User: The target is a histidine kinase from Alphaproteobacteria, possibly just one domain of it, and the binder is a 91-residue minibinder.

Target: MMKLRVLVIEDEPIIATLLAEVLMELGHVVSGVAATEAEAILAVSRCRPDLMIVDARLRQGSGVAAVSDILKDGFIPHVFVSGDRLTRAALSPDAIVLQKPFQEPDLVRAIARALSAAKLRQPA

Starting binder: MTEKEKRKEIIKQALEPGFDNVLEAVYAFALAGVDEDKTLEEKQETRKKISEKLNKRGLKIALKVLLKIDPEAAGFTEEIIKEAEEFIKKN

Modelled complex:
Amino acid sequence: MMKLRVLVIEDEPIIATLLAEVLMELGHVVSGVAATEAEAILAVSRCRPDLMIVDARLRQGSGVAAVSDILKDGFIPHVFVSGDRLTRAALSPDAIVLQKPFQEPDLVRAIARALSAAKLRQPA
Amino acid sequence: MTEKEKRKEIIKQALEPGFDNVLEAVYAFALAGVDEDKTLEEKQETRKKISEKLNKRGLKIALKVLLKIDPEAAGFTEEIIKEAEEFIKKN
């Protein structure tokens, strides 16, 4: 399985740390953790990740807005994480969304879907 | 739905702790340690019950997260930290 550099965009430190530990157990590298839109944009400019795992809602700003801005400079595969159905409904129907509560196999499948969607947008 | 997908769903529903179960355990471990209304014995029993809900992999991940955040703020004593580190090393 491919080893990915993953940016985690999540403002709750316990959740961010847990996501990072799970991703590392899956064989990936966590290139950074960003708690705000500004931190996420800066993190991508410093090291462009292979994948982003994004909390759709942040206390200061929006994970959705951060991703939209990042994608202006080129597509990056990404998965939104949402704890509320209203936030999920506001995302595009093509968005890869991991609805809380979820289990590790759900995360693995979401990552696979995000990588597959990236292939359709960026020819080899 | 394929047969493989149906089997995965059944197994997922029946046995394995998920991401949110591990997250719940991390929060519960932290809260148990700082609950001023509970005795040490009550705190230990709560943590034992949480540990029993997780398999060894889930508990290992939960303890690693707790040690990285701030074990003293989560109410971990030096003895609990040592036990957690030994568990992580063994598993």

Where is the site?

Expert: It spans the target's hydrophobic I14, I15 and L18, its acidic E12, E21, E25 and E104, and its loop around F102. The binder meets it mainly with helices 2 and 4 and the loop before helix 2. Every structure and outcome here is computed, and none is measured.

User: Each mutant changes the parent, the best binder so far. K6R alters a helix 1 lysine with no lasting target contact. Is it a predicted improvement?

Expert: No, roughly equal, so the parent stays. Arginine keeps the charge and likewise finds no steady partner.

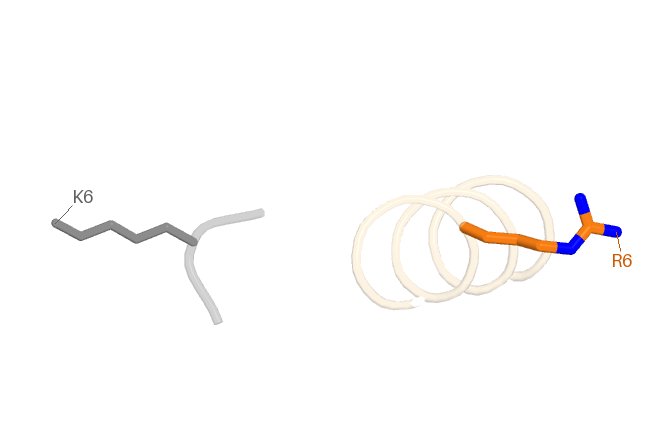
K6R, with no target residue near enough to draw; close-ups show old side chains gray, new ones orange and target residues blue. In every panel, a dashed line is a polar contact in that particular model; the text counts only contacts that most of the models share.

User: Binder V65, in helix 4, rests against target T17, L18 and E21. Does V65S impair predicted binding?

Expert: Yes, it does, and the mutant cannot be placed reliably. Serine is probably too small and polar to cover target L18.

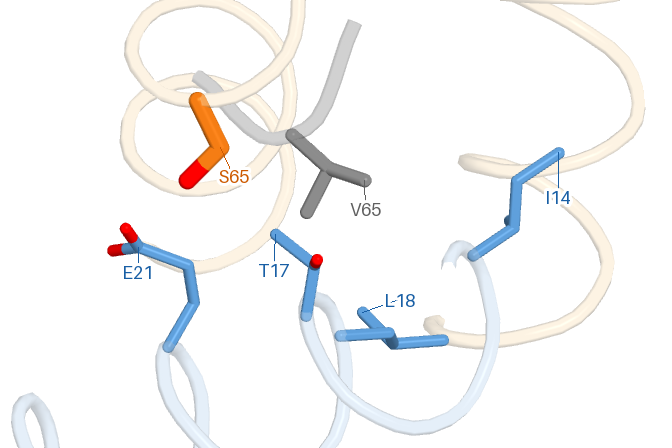
V65S on the parent's pose, with target I14, T17, L18 and E21.

User: Binder R7, in helix 1, has no stable contact, while R57, in helix 4, forms salt bridges with target E25 and E104. Can I order R7D with R57A without expecting weaker binding?

Expert: Yes, predicted binding improves greatly, and this becomes the parent. Neither new residue holds a contact, but the pose shifts. Binder F19 leaves target L18, L19 and F102, binder N21 meets target Q103, and binder L23 gains target F102 and Q103. The new seating may explain the gain, though neither mutation can be credited alone.

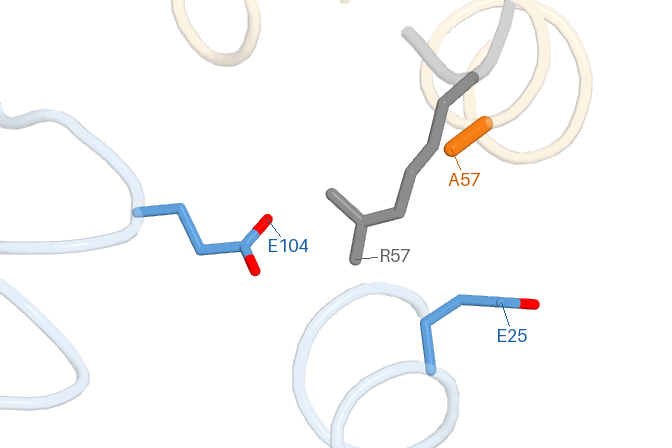
R57A, with target E25 and E104.

User: Binder loop residue N21 touches target Q103. In helix 2, L23 lies against target F102, Q103 and E104, and E24 against target P101. In helix 4, K64 pairs with target E21 and E25. Are N21R, L23F, E24K and K64M together an improvement?

Expert: No, they are predicted to be a large step backward. No dependable pose emerges. Crowding at the target's loop and lost salt bridges are both plausible causes.

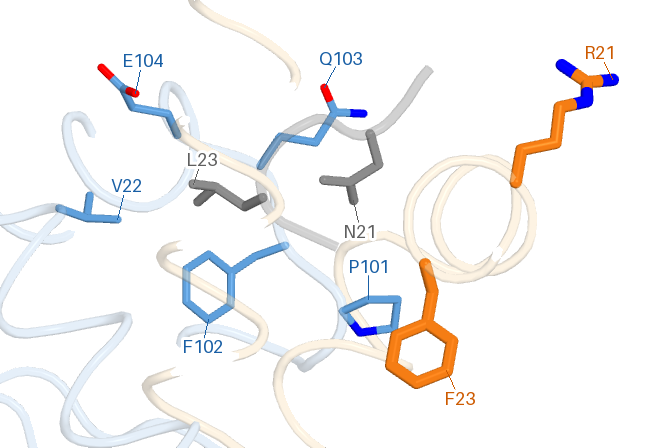
L23F and N21R on the parent's pose, with target P101, F102, Q103 and E104.

User: K64H alone replaces that lysine bridging target E21 and E25. Is it a help, a hindrance or neither?

Expert: A major hindrance in the prediction, leaving the binder's placement uncertain. Histidine is shorter and mostly uncharged, so it probably cannot hold both glutamates.

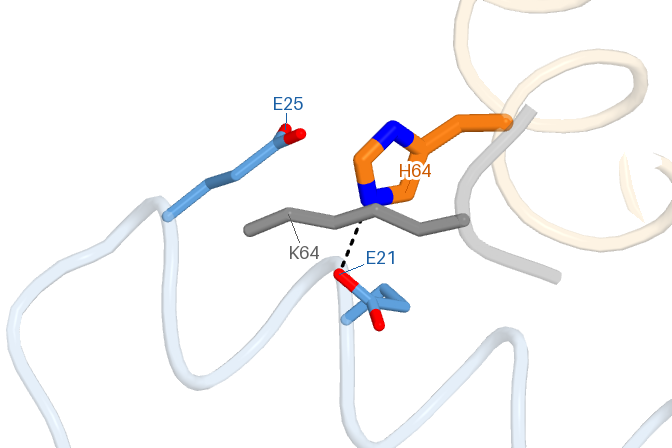
K64H, with target E21 and E25.

User: Binder Y27, in helix 2, covers target I14, I15 and L18. In helix 4, I61 touches target V22 and E25, K64 bridges target E21 and E25, and V65 touches target T17 and L18. Rate Y27Q, I61M, K64G and V65A together: helps, hurts or neutral?

Expert: Hurts predicted binding badly. The mutant has no convincing pose, probably because hydrophobic surface and a positive charge disappear together. Glycine may also loosen the helix.

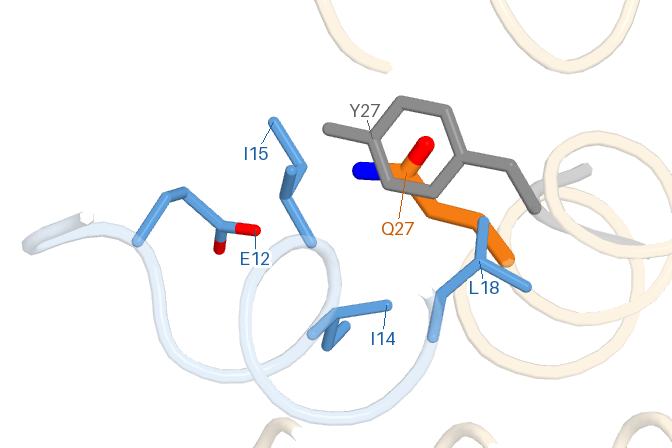
Y27Q on the parent's pose, with target E12, I14, I15 and L18.

User: Binder L66, in helix 4, makes no persistent target contact. Is L66M predicted to improve on the parent?

Expert: Yes, an improvement, and it is carried forward. Methionine makes no steady contact either, so the contacts do not explain the gain.

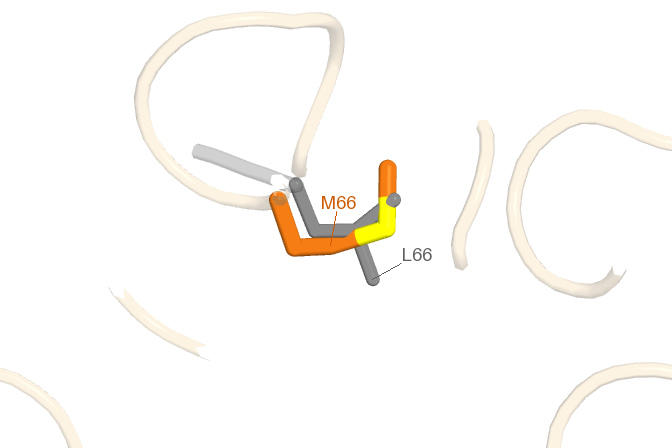
L66M, with no target residue near enough to draw.

User: Binder N21 sits against target Q103. Does N21F impair binding?

Expert: Yes, predicted binding is severely impaired. Phenylalanine finds no lasting partner and the pose shifts. Binder L23 leaves target F102, Q103 and E104, binder I11 meets target V22 and E25, and binder D7 approaches the like-charged target E25. The small polar asparagine may help maintain the parent's seating.

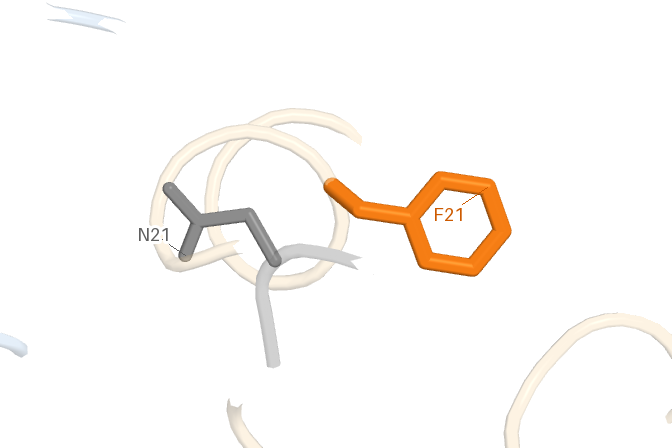
N21F, with the parent laid onto the mutant's pose and no target residue near enough to draw.

User: Binder E3, in helix 1, has no steady partner, and E24 touches target P101. In helix 4, K68 touches target T17 and pairs with target E21, while I69 contacts target I14 and T17. Can I order E3D, E24S, K68L and I69A together without losing binding?

Expert: No, binding is expected to drop sharply. No reliable pose remains. Losing the lysine's salt bridge and the isoleucine's bulk could each contribute.

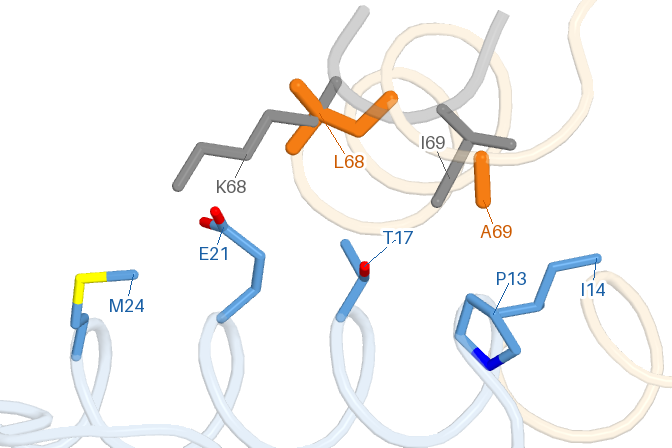
I69A and K68L, with target P13, I14, T17, E21 and M24.

User: In helix 2, binder V22 grazes target Q103, E24 touches target P101, Y27 covers target I14 and I15, and A30 brushes target I14. Do V22R, E24L, Y27E and A30G together improve on the parent?

Expert: No, the prediction is a big step backward. Binder R22 gains salt bridges to target E25 and E104, but binder K60 and K64 lose theirs to target E25. Binder L24 has no steady contact, E27 keeps only target I15, G30 still brushes target I14, and V65 loses target L18. The new bridges apparently cannot offset these losses.

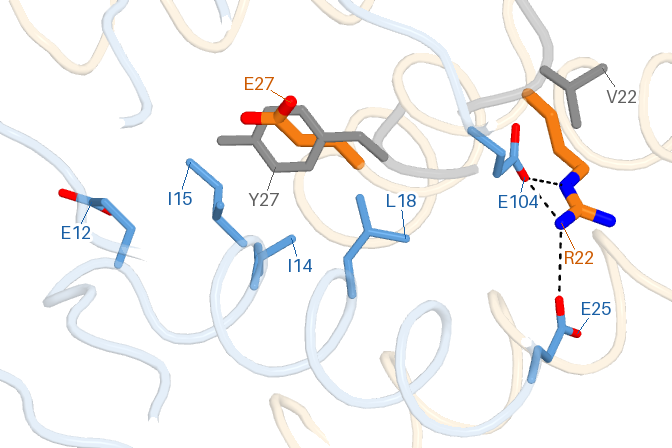
Y27E and V22R, with target E12, I14, I15, L18, E25 and E104.

User: Binder E3 has no regular contact, A30 skims target I14, I61 touches target V22 and E25, and K68 meets target T17 and E21. What is the verdict on E3Y, A30R, I61T and K68M together?

Expert: A serious hindrance to predicted binding, with no trustworthy pose. Arginine may crowd target I14, threonine offers less hydrophobic surface, and methionine cannot form a salt bridge, but their effects cannot be separated.

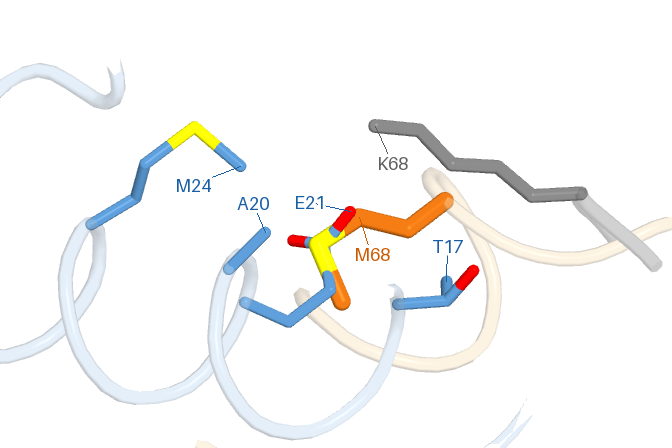
K68M on the parent's pose, with target T17, A20, E21 and M24.

User: Binder V26, in helix 2, leans on target L18. Does V26L help, hurt or change nothing?

Expert: It hurts modelled binding greatly, and the pose becomes uncertain. Leucine is also hydrophobic but longer and differently branched, which suggests a tight fit here.

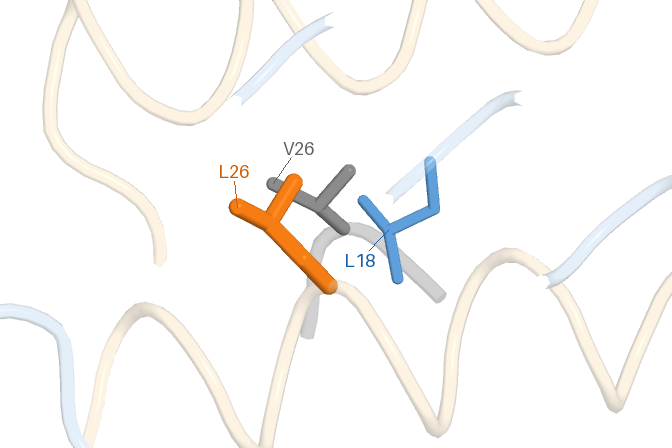
V26L, with target L18.

User: Binder E3 lacks a steady partner, while L23 nestles against target F102, Q103 and E104. Is E3W with L23T a predicted improvement?

Expert: No, a large step backward. Tryptophan reaches target E12, but threonine only skims target L18, F102 and Q103. The lost leucine packing is a likely cause, although it is not isolated.

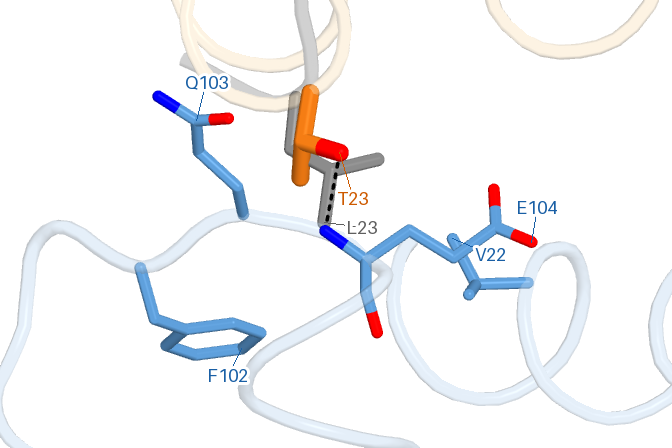
L23T, with target V22, F102, Q103 and E104.

User: Binder E24 lies against target P101. Does E24K on its own impair binding?

Expert: Yes, predicted binding is heavily impaired, and no clear pose is found. A proline contact does not explain why, though the charge reversal may upset the local electrostatics.

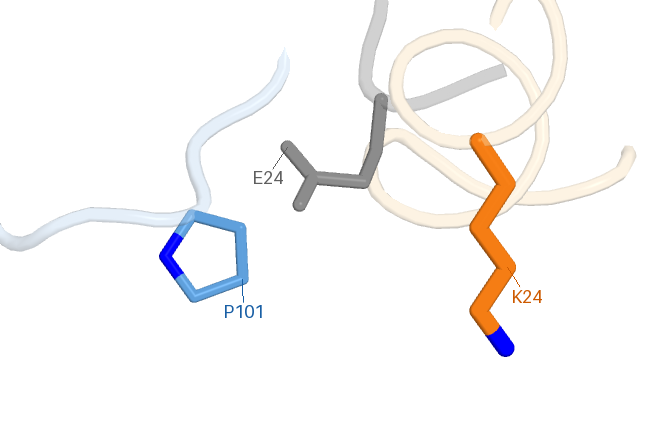
E24K on the parent's pose, with target P101.

User: Binder Y27 covers target I14 and I15. Can I order Y27F without worrying about binding?

Expert: No, binding is predicted to fall steeply. Phenylalanine contacts target E12 and I14 but loses target I15. The hydroxyl seems to matter. It forms a hydrogen bond to target E12 in the starting design, but not steadily in this parent, so the reason is uncertain.

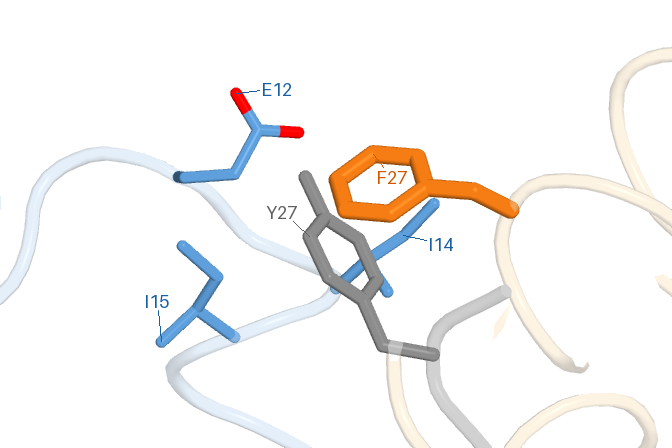
Y27F, with the parent laid onto the mutant's pose, beside target E12, I14 and I15.

User: Binder K64 and K68 both pair with target E21, and K64 also with target E25. Binder V65 touches target T17, L18 and E21, and I69 touches target I14 and T17. Is the K64N, V65E, K68S and I69Y mutant an improvement?

Expert: No, it is computed to be far worse, and it cannot be placed with confidence. Removing two lysines and adding a glutamate probably sets helix 4 against the target's acidic surface.

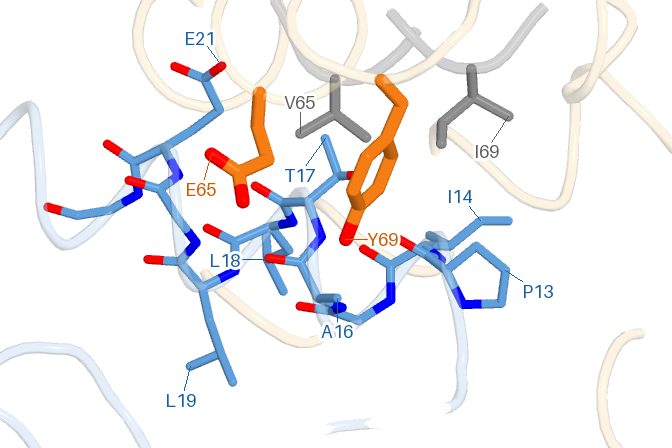
V65E and I69Y on the parent's pose, with target residues P13 through V22.

User: V65H alone replaces that valine against target T17, L18 and E21. Help, hindrance or neither?

Expert: A strong hindrance by prediction, with no settled pose. Since serine also loses ground here, the position seems to need a compact hydrophobic side chain.

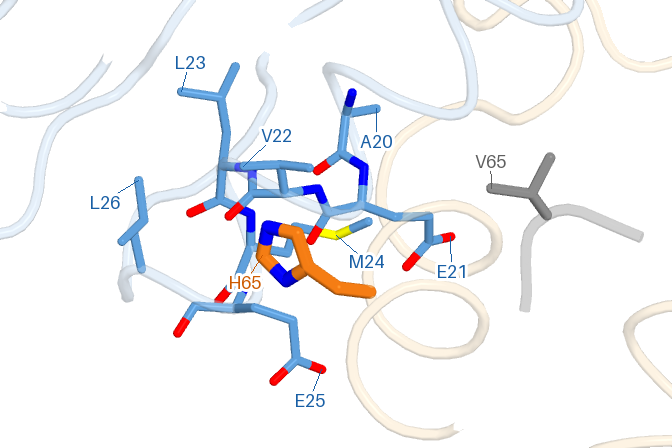
V65H on the parent's pose, with target residues A20 through L26.

User: Binder K6 and D7 in helix 1, K38 in a loop and A57 in helix 4 all lack lasting target contacts. Rate K6R, D7K, K38L and A57R together.

Expert: The set helps predicted binding and is kept. Binder R6 and K7 form salt bridges with target E12, and R57 regains those with target E25 and E104. Binder Y27 hydrogen-bonds to target E12, while L38 has no steady contact.

The added pairing probably outweighs the like charges of binder K7 near target R59 and binder E3 near target E12. No single mutation earns the credit, and K6R alone is neutral in the starting design. The return of R57 also cautions against attributing the earlier gain to its removal.

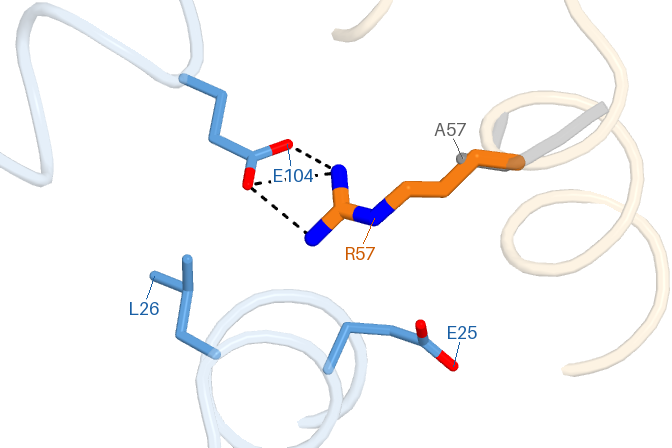
A57R, with target E25, L26 and E104.

User: Which design is best overall?

Expert: That last mutant, which differs from the start by K6R, R7K, K38L and L66M. It is predicted to bind far better than the start, with a confidently modelled interface.

Final binder: MTEKERKKEIIKQALEPGFDNVLEAVYAFALAGVDEDLTLEEKQETRKKISEKLNKRGLKIALKVMLKIDPEAAGFTEEIIKEAEEFIKKN

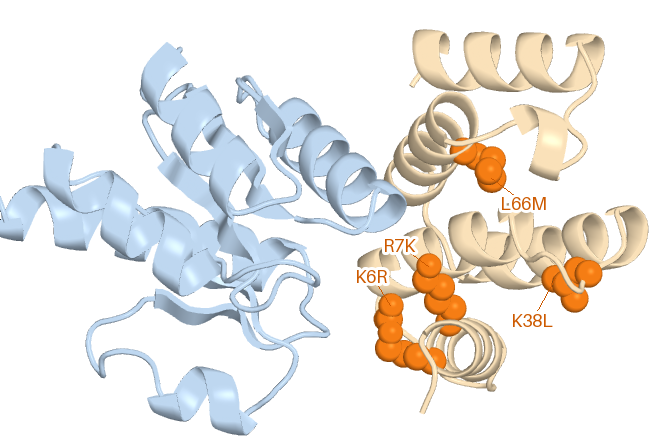
The final complex, with the target pale blue, the binder pale orange and side chains that differ from the start as orange spheres.

User: What does this target want from a binder?

Expert: The predictions favor a closely fitted hydrophobic center. Compact valines at binder positions 26 and 65 cover target L18, and tyrosine at 27 covers target I14 and I15 while bonding to target E12. Binder N21 and L23 hold the target's loop around Q103, and binder I61 and I69 extend the packing, though L23, I61 and I69 are changed only in combinations.

Around that center they favor long, positive side chains: binder R57, K60, K64 and K68 facing target E21, E25 and E104, and binder R6 and K7 facing target E12. Of these, K64 has the clearest individual support.

They disfavor serine or histidine at binder position 65, leucine at 26, phenylalanine at 21 or 27, and loss of the charge at 64. Positive charge seems useful only where it complements the existing fit, since E24K alone sharply weakens predicted binding.